# Side-chain changes at a nanobody interface with a HindI-like C-terminal domain

Target sequence: MKWAATFLRLAQQAITKDESLDHLTYSGKIRDMLEEHVRATGLTTTVRLRNITDPDFKDDFQTEEKSEEELHEAFVRKAAELKRVTRELVDKNPAQYGRFSERVLEIIRRFEEGQIAAAEGLKDFEDLTGGIDAEAGAHEELGMDERAFAILRIMEPHTSEMDHAALQCVAVEVGNLYAGAQASQPSWFFMDGYKKELRREVRKLLRPLELDDANAVRDEIEDYAVHAYAEGH

Starting nanobody (VHH) sequence: EVQLLESGGGLVQPGGSLRLSCAASGRTFSGYSMAWFRQAPGKERELVSEIMRGMPPLYADSVKGRFTISRDNSKNTLYLQMNSLKPEDTAVYYCNAHSYRRRKLYDYWGQGTLVTVSS

The predicted pose of the binder on its target:
């Protein structure tokens, strides 16, 4: 890791001295070193999601004043970024982001099959990026904890209940169950007997909602909770 | 179980209008993306329009500006307003509801409603 410390110092120097165009070559080398370091250490999902929601990333969707070749290159670049980001989001939270991931693949397929031009595909990616950003922030609009909100999204396609307040309440209670389990028994996710007890408690919490296929819902909630409540394992 | 029932199909002259409806029972639409598909004789089923959470409505290029998709979650009903109909719009129109669950896309289909555009 000694090159990482030197690398960070050089990056800070390049940033603080960025009044001169003479540093463009050094800035390029520093950027390449930062990207390699991030790649080598395992880029986190938070960093990648932030990249696609940044105003500068969204500005890259501008199609005016670009040649067809520039539009094609922009499409390929945005497709690769969104494909990677949505796959990582789905790995941890399939109920919230799975349909967005499928939409990325649909847009790519339509472009490859000649059904849309690069400019149209970039517009579709722009809309998709906005949708992902809105979904990532939707828990705040309801005043819900992010993890409880993800549990709500798992339950939604299984209810006949028109009143989301009941679903929200149960989602919070299920979230509290797993948070309490993590606090009192940090190794709960290794313990088959303990997980069986948690599944039983989840089913009790779900019962009043009369969900269609409540066992599948319980299992999907557990799969999410291993990622969300048992961090660092 | 979701059951989808389409209605509003029929025979109409070119340039005419129809409004398709799709009523759902068994589950609410709020957890689903909703779509209209169509299949002309001898052709593959194709997407006409889709409503997906957080996204503007999607339309096939052949129907943009003429068709409008909408949903009413309080009535558990999906609509397709079809204006300026052309003979090439003749098809069986299917309602679709889909959700991403258990790492797969699961969907439900109505039985379809026939739209015929002919003079």
């Amino acid at each position: 890791m000694k090159w990482a410390a030197t690398f960070l110092r050089l990056a800070q120097q390049a940033i603080t001295k960025d009044e001169s165009l003479d540093h463009l070559t050094y800035s390029g080398k520093i950027r390449d070193m930062l990207e390699e370091h991030v790649r080598a250490t395992g880029l986190t999902t938070t960093v990648r999601l932030r990249n696609i929601t940044d105003p500068d990333f969204k500005d890259d969707f501008q199609t005016e004043e670009k040649s067809e070749e520039e539009l094609h290159e922009a499409f390929v670049r945005k497709a690769a970024e969104l494909k990677r980001v949505t796959r990582e989001l789905v790995d941890k939270n399939p109920a919230q982001y799975g349909r967005f991931s499928e939409r990325v693949l649909e847009i790519i397929r339509r472009f490859e099959e000649g059904q849309i031009a690069a400019a149209e595909g970039l517009k579709d990616f722009e809309d998709l990026t906005g949708g992902i950003d809105a979904e990532a922030g939707a828990h705040e609009e309801l005043g819900m904890d992010e993890r409880a909100f993800a549990i709500l999204r798992i339950m939604e396609p299984h209810t006949s209940e028109m009143d989301h307040a009941a679903l929200q309440c149960v989602a919070v209670e299920v979230g509290n169950l797993y948070a309490g389990a993590q606090a009192s028994q940090p190794s709960w996710f290794f313990m088959d007997g303990y997980k069986k007890e948690l599944r039983r408690e989840v089913r009790k919490l779900l019962r009043p909602l009369e969900l269609d296929d409540a066992n599948a819902v319980r299992d999907e909630i557990e799969d999410y909770a291993v990622h969300a409540y048992a961090e660092g394992h | 179980e979701v059951q989808l029932l389409e209605s509003g199909g029929g025979l109409v002259q070119p340039g005419g209008s129809l409004r398709l409806s799709c009523a759902a029972s068994g589950r609410t639409f709020s957890g689903y993306s909703m779509a209209w598909f169509r299949q002309a004789p001898g052709k593959e089923r194709e997407l006409v329009s889709e409503i997906m959470r957080g996204m503007p409505p999607l339309y096939a290029d052949s129907v943009k500006g003429r068709f409008t998709i909408s949903r009413d979650n309080s009535k558990n009903t999906l609509y397709l307003q079809m204006n300026s109909l052309k003979p090439e719009d003749t098809a069986v129109y299917y309602c679709n509801a889909h959700s991403y669950r258990r790492r797969k896309l699961y969907d439900y289909w109505g039985q379809g409603t026939l739209v015929t555009v002919s003079s």

The target is a Brevundimonas protein containing a type I restriction enzyme HindI endonuclease subunit-like C-terminal domain. The site is largely helical and rich in charged residues. The nanobody's CDR1 lies along target P157 to M162, CDR2 meets target R99, R103 and D127, and CDR3 reaches target P94, E220 and D223. Numbering is sequential along each chain and follows no antibody scheme.

All structures and outcomes here come from computation, not measurement. Each step changes the best design so far and is compared with it.

## Step 1: T28Y/S99V

Binder T28 in CDR1 shares a backbone hydrogen bond with target T159 and rests against target S160 to M162, while binder S99 in CDR3 grazes target P157. The pair ranks far worse and is dropped. The valine packs against target P157, but the tyrosine keeps only target M162. Its bulk may disrupt the backbone pairing.

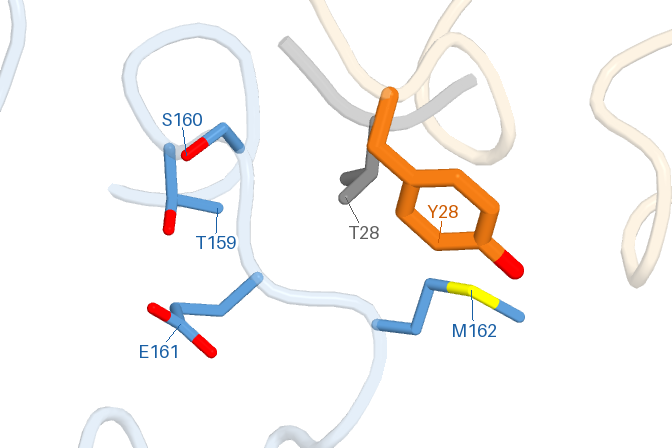
T28Y beside target T159 to M162, with the old side chain gray, the new one orange and target residues blue. Dashes in these pictures mark polar contacts in a single prediction; the text follows the consensus of the predictions, so the two can differ.

## Step 2: Y32I/R53N/Y100L

Binder Y32 hydrogen-bonds to the backbone of target P157, binder R53 forms a salt bridge with target E156, and binder Y100 lies against target P94, G98 and E102. The changes, one in each CDR, are predicted to diminish binding greatly and are discarded. The variant cannot be placed reliably, so no new contacts are available to explain why.

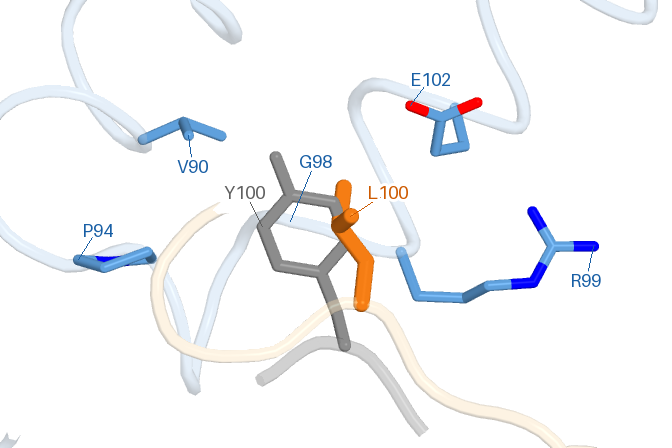
Y100L, overlaid on the earlier pose, near target P94, G98 and E102.

## Step 3: R101S/R102L

In CDR3, binder R101 contacts target P157 and H158, and binder R102 makes a backbone hydrogen bond to target E220. This replacement is computed to be strongly unfavorable and is not kept. The serine bonds to target E220 and the leucine meets target P94 and D223. However, the pose shifts and binder H98 and R103 lose hydrogen bonds, which may outweigh those gains.

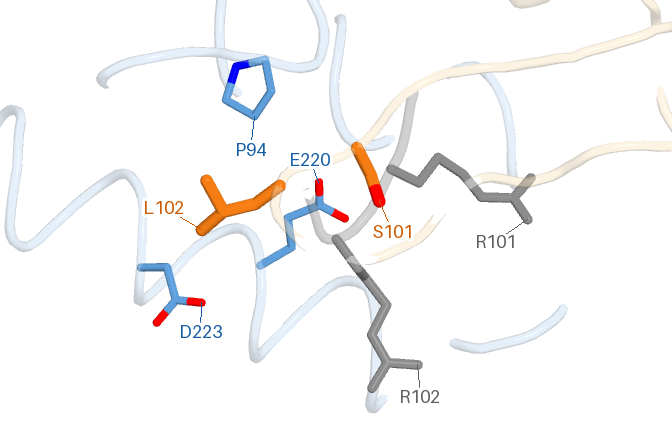
R101S/R102L near target P94, E220 and D223, with the old binder overlaid on the new pose.

## Step 4: R27I/R101D

Binder R27 in CDR1 pairs with target D212 and bonds to the backbone of target P157, which binder R101 also touches. The variant ranks far worse, so the starting design stays. In a shifted pose, the isoleucine hardly reaches the target and the aspartate sits beside target E220. A lost salt bridge and repulsion between acids are both plausible causes.

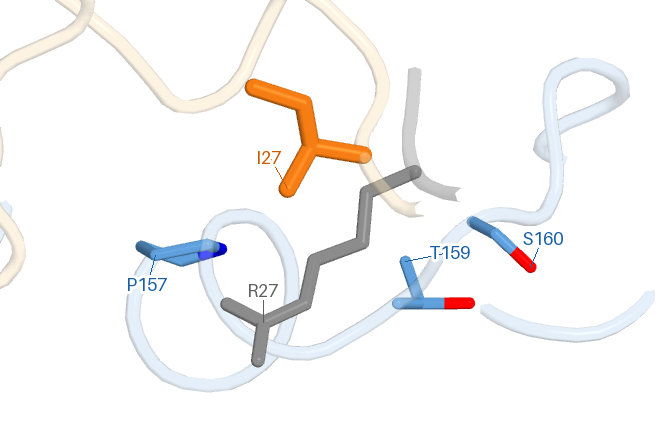
R27I near target P157, T159 and S160, with the old binder overlaid on the new pose.

## Step 5: P56T/Y100F

Binder P56 in CDR2 rests on target D127, and binder Y100 on target P94, G98 and E102. The changes are predicted to diminish binding sharply and are dropped. No dependable pose emerges, leaving it unclear whether the proline's rigidity or the tyrosine's hydroxyl is missed.

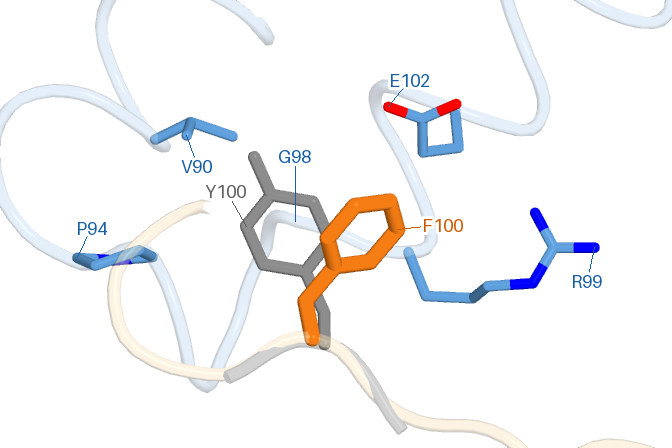
Y100F, overlaid on the earlier pose, near target P94, G98 and E102.

## Step 6: R101G/R102Y

These changes replace binder R101, which lies against target P157 and H158, and binder R102, with its backbone bond to target E220. The pair ranks better and is carried forward.

The pose shifts, and the tyrosine settles among target N93, P94, I154, E220, D223 and Y224, keeping the backbone bond and adding a hydrogen bond to target H23. The glycine makes little contact. It may give the loop room or flexibility to seat the ring, although neither change is tested alone.

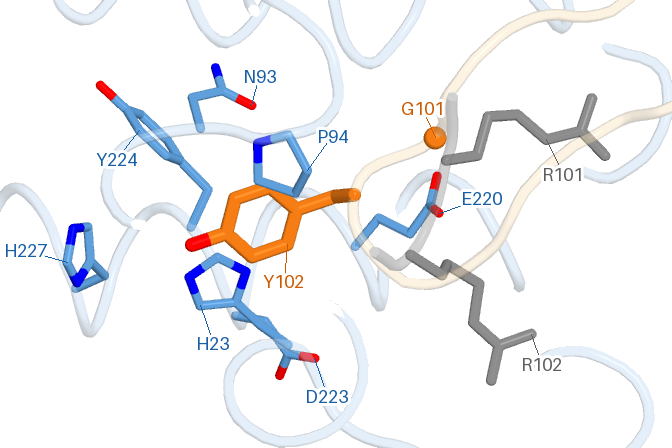
R101G/R102Y near target H23, P94, E220 and Y224, with the old binder overlaid on the new pose.

## Step 7: P56H/Y59V

In CDR2, binder P56 contacts target D127, and binder Y59 only brushes target R110. The result ranks about the same and is not adopted. The histidine adds hydrogen bonds to target D127, which may merely repay the cost of taking polar groups out of water.

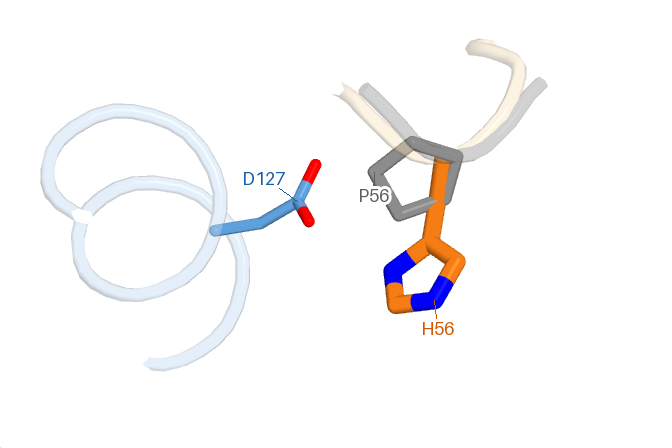
P56H beside target D127.

## Step 8: T28A/M55V/Y100H

Binder T28 pairs with the backbone of target T159, and binder M55 touches target R103, D127 and L128. Binder Y100 now contacts target I30, G98 and R99 and bonds to target E102. Together the changes are computed to be favorable, giving a new best design so far.

The alanine preserves the backbone pairing, and the valine meets hydrophobic target F100 and L128. The histidine keeps the bond to target E102, touches target F7, P94 and G98, and gains a backbone bond with target A95. Smaller side chains may fit more snugly, but the credit cannot be divided.

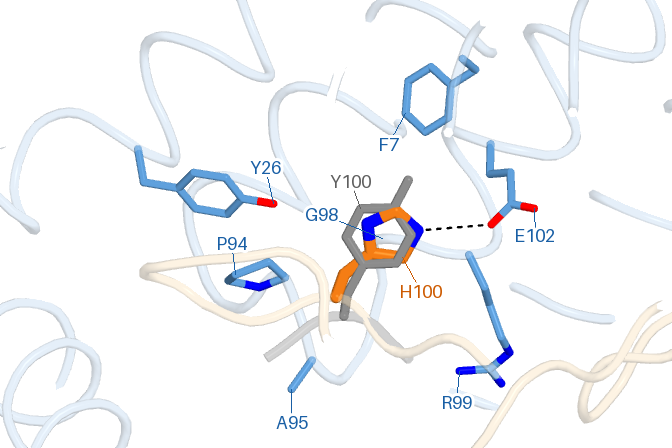
Y100H among target F7, P94, A95, G98 and E102.

## Step 9: R27Y/Y106F

Binder R27 forms salt bridges with target D212 and D213, while binder Y106 in CDR3 leans on target H158 and bonds to target E220. Predicted binding is essentially unchanged, and neither change is kept. The new tyrosine hydrogen-bonds to target D212, and the phenylalanine contacts target H158, A216 and E220, perhaps offsetting the lost polar interactions.

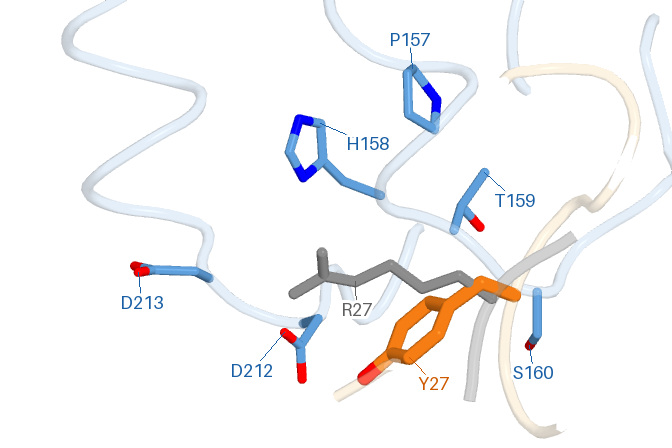
R27Y near target H158, T159, D212 and D213.

## Step 10: G31W/L58Q/Y106H

Binder G31 in CDR1 scarcely meets target E156 and P157, binder L58 in CDR2 lies along target R103 and E106, and binder Y106 spans target H158 and E220. The combination ranks worse and is set aside. The tryptophan adds contacts reaching target H164 and L167, and the glutamine keeps the leucine's partners. The histidine trades target H158 and E220 for target P157, one possible source of the decline.

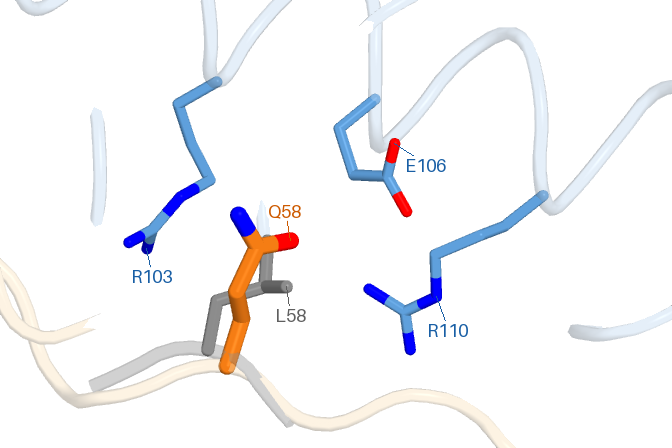
L58Q beside target R103, E106 and R110.

## Step 11: H100Y/D107S

Binder H100 bonds to target A95 and E102, and binder D107 in CDR3 grazes target Q12. The pair is computed to be about neutral and is not retained. The restored tyrosine also bonds to target E102 and packs against target G98 and R99. Either ring appears to serve, suggesting that histidine alone does not explain step 8.

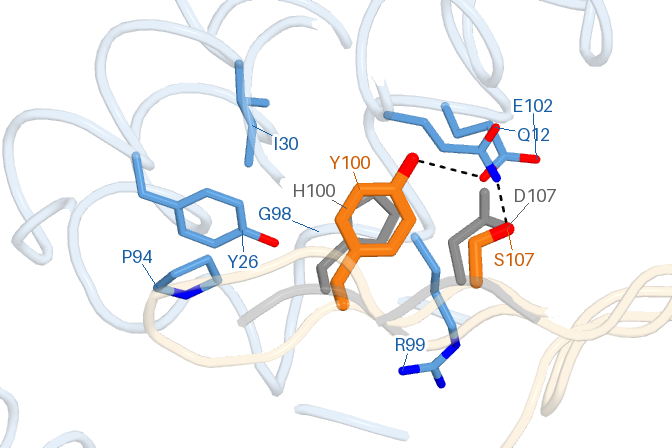
H100Y/D107S with target Q12, G98, R99 and E102.

## Step 12: L58V/S99T/Y106R

Binder L58 touches target R103 and E106, binder S99 touches target P157, and binder Y106 touches target H158 and E220. These changes are predicted to diminish binding greatly and are discarded. The threonine stays on target P157 and the arginine gains a salt bridge with target E220, but binder Y102 loses its backbone bond to that glutamate, as in step 10. CDR3 may be unseated, though the valine's loss of target E106 could also matter.

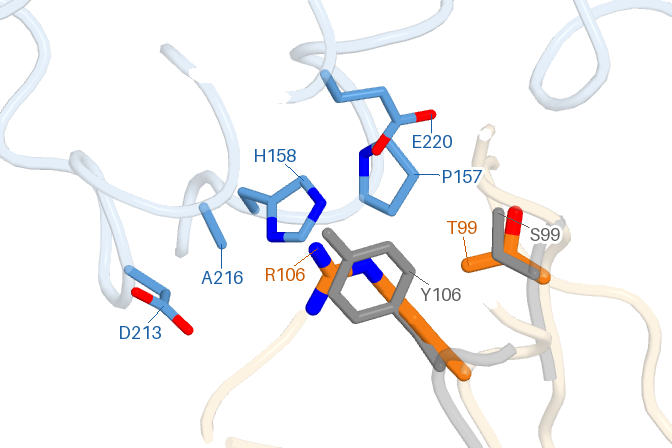
S99T/Y106R near target P157, H158 and E220.

## Step 13: M52D/P57Q

In CDR2, binder M52 rests against target R99 and R103, and binder P57 skims the latter. The variant ranks roughly level, so the best design so far stands. The aspartate contacts only target R99, with no salt bridge, and the glutamine remains peripheral. New packing by binder P56 on target D124 and L128 may compensate.

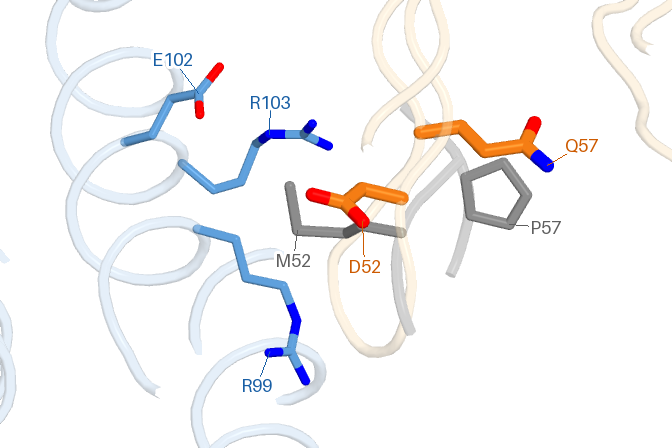
M52D/P57Q near target R99, E102 and R103.

## Step 14: R27K/Y102H

Binder R27 pairs with target D212 and D213. Binder Y102 bonds to the backbone of target K92 and nestles among target N93, P94, E220, D223 and Y224. The changes leave predicted binding about the same and are not kept. The lysine retains the bridge to target D213, while the histidine bonds to target N93 and preserves most of the packing and the backbone bond to target E220. Similar chemistry probably accounts for the tolerance.

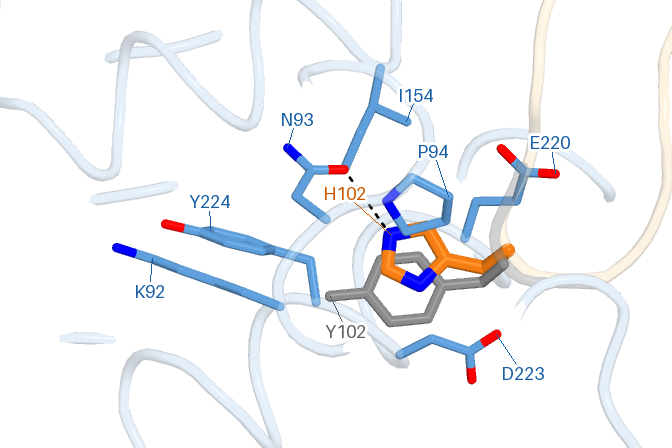
Y102H among target N93, P94, E220, D223 and Y224.

## The resulting design and the target's preferences

The overall best design comes from step 8. It carries T28A/M55V/Y100H/R101G/R102Y, ranks far better than the start and has a confidently predicted interface.

Final sequence: EVQLLESGGGLVQPGGSLRLSCAASGRAFSGYSMAWFRQAPGKERELVSEIMRGVPPLYADSVKGRFTISRDNSKNTLYLQMNSLKPEDTAVYYCNAHSHGYRKLYDYWGQGTLVTVSS

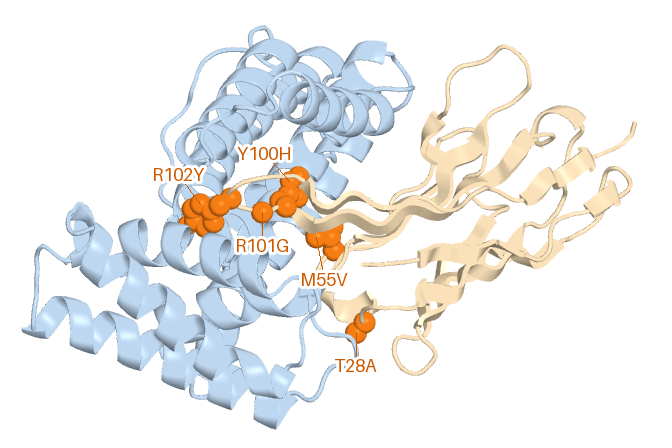
The final complex, with the target pale blue, the binder pale orange and the changed side chains as orange spheres.

In CDR3, the predictions favor a polar aromatic residue, tyrosine or histidine, at binder position 102, seated among target P94, E220 and Y224 and preceded by glycine. The same two rings suit binder position 100, where they bond to target E102. Tyrosine or phenylalanine at binder position 106 covers target H158 and E220.

Elsewhere, they favor a small residue at binder position 28 that preserves backbone pairing with target T159, and a basic or hydrogen-bonding one at binder position 27 facing target D212 and D213. A compact hydrophobic residue at binder position 55 fits against target F100 and L128.

Features to avoid, each seen only alongside other changes, are bulk at binder position 28, an acid at 101, histidine or arginine at 106, and loss of the backbone bond between binder residue 102 and target E220. An added hydrogen bond or salt bridge does not by itself ensure better predicted binding.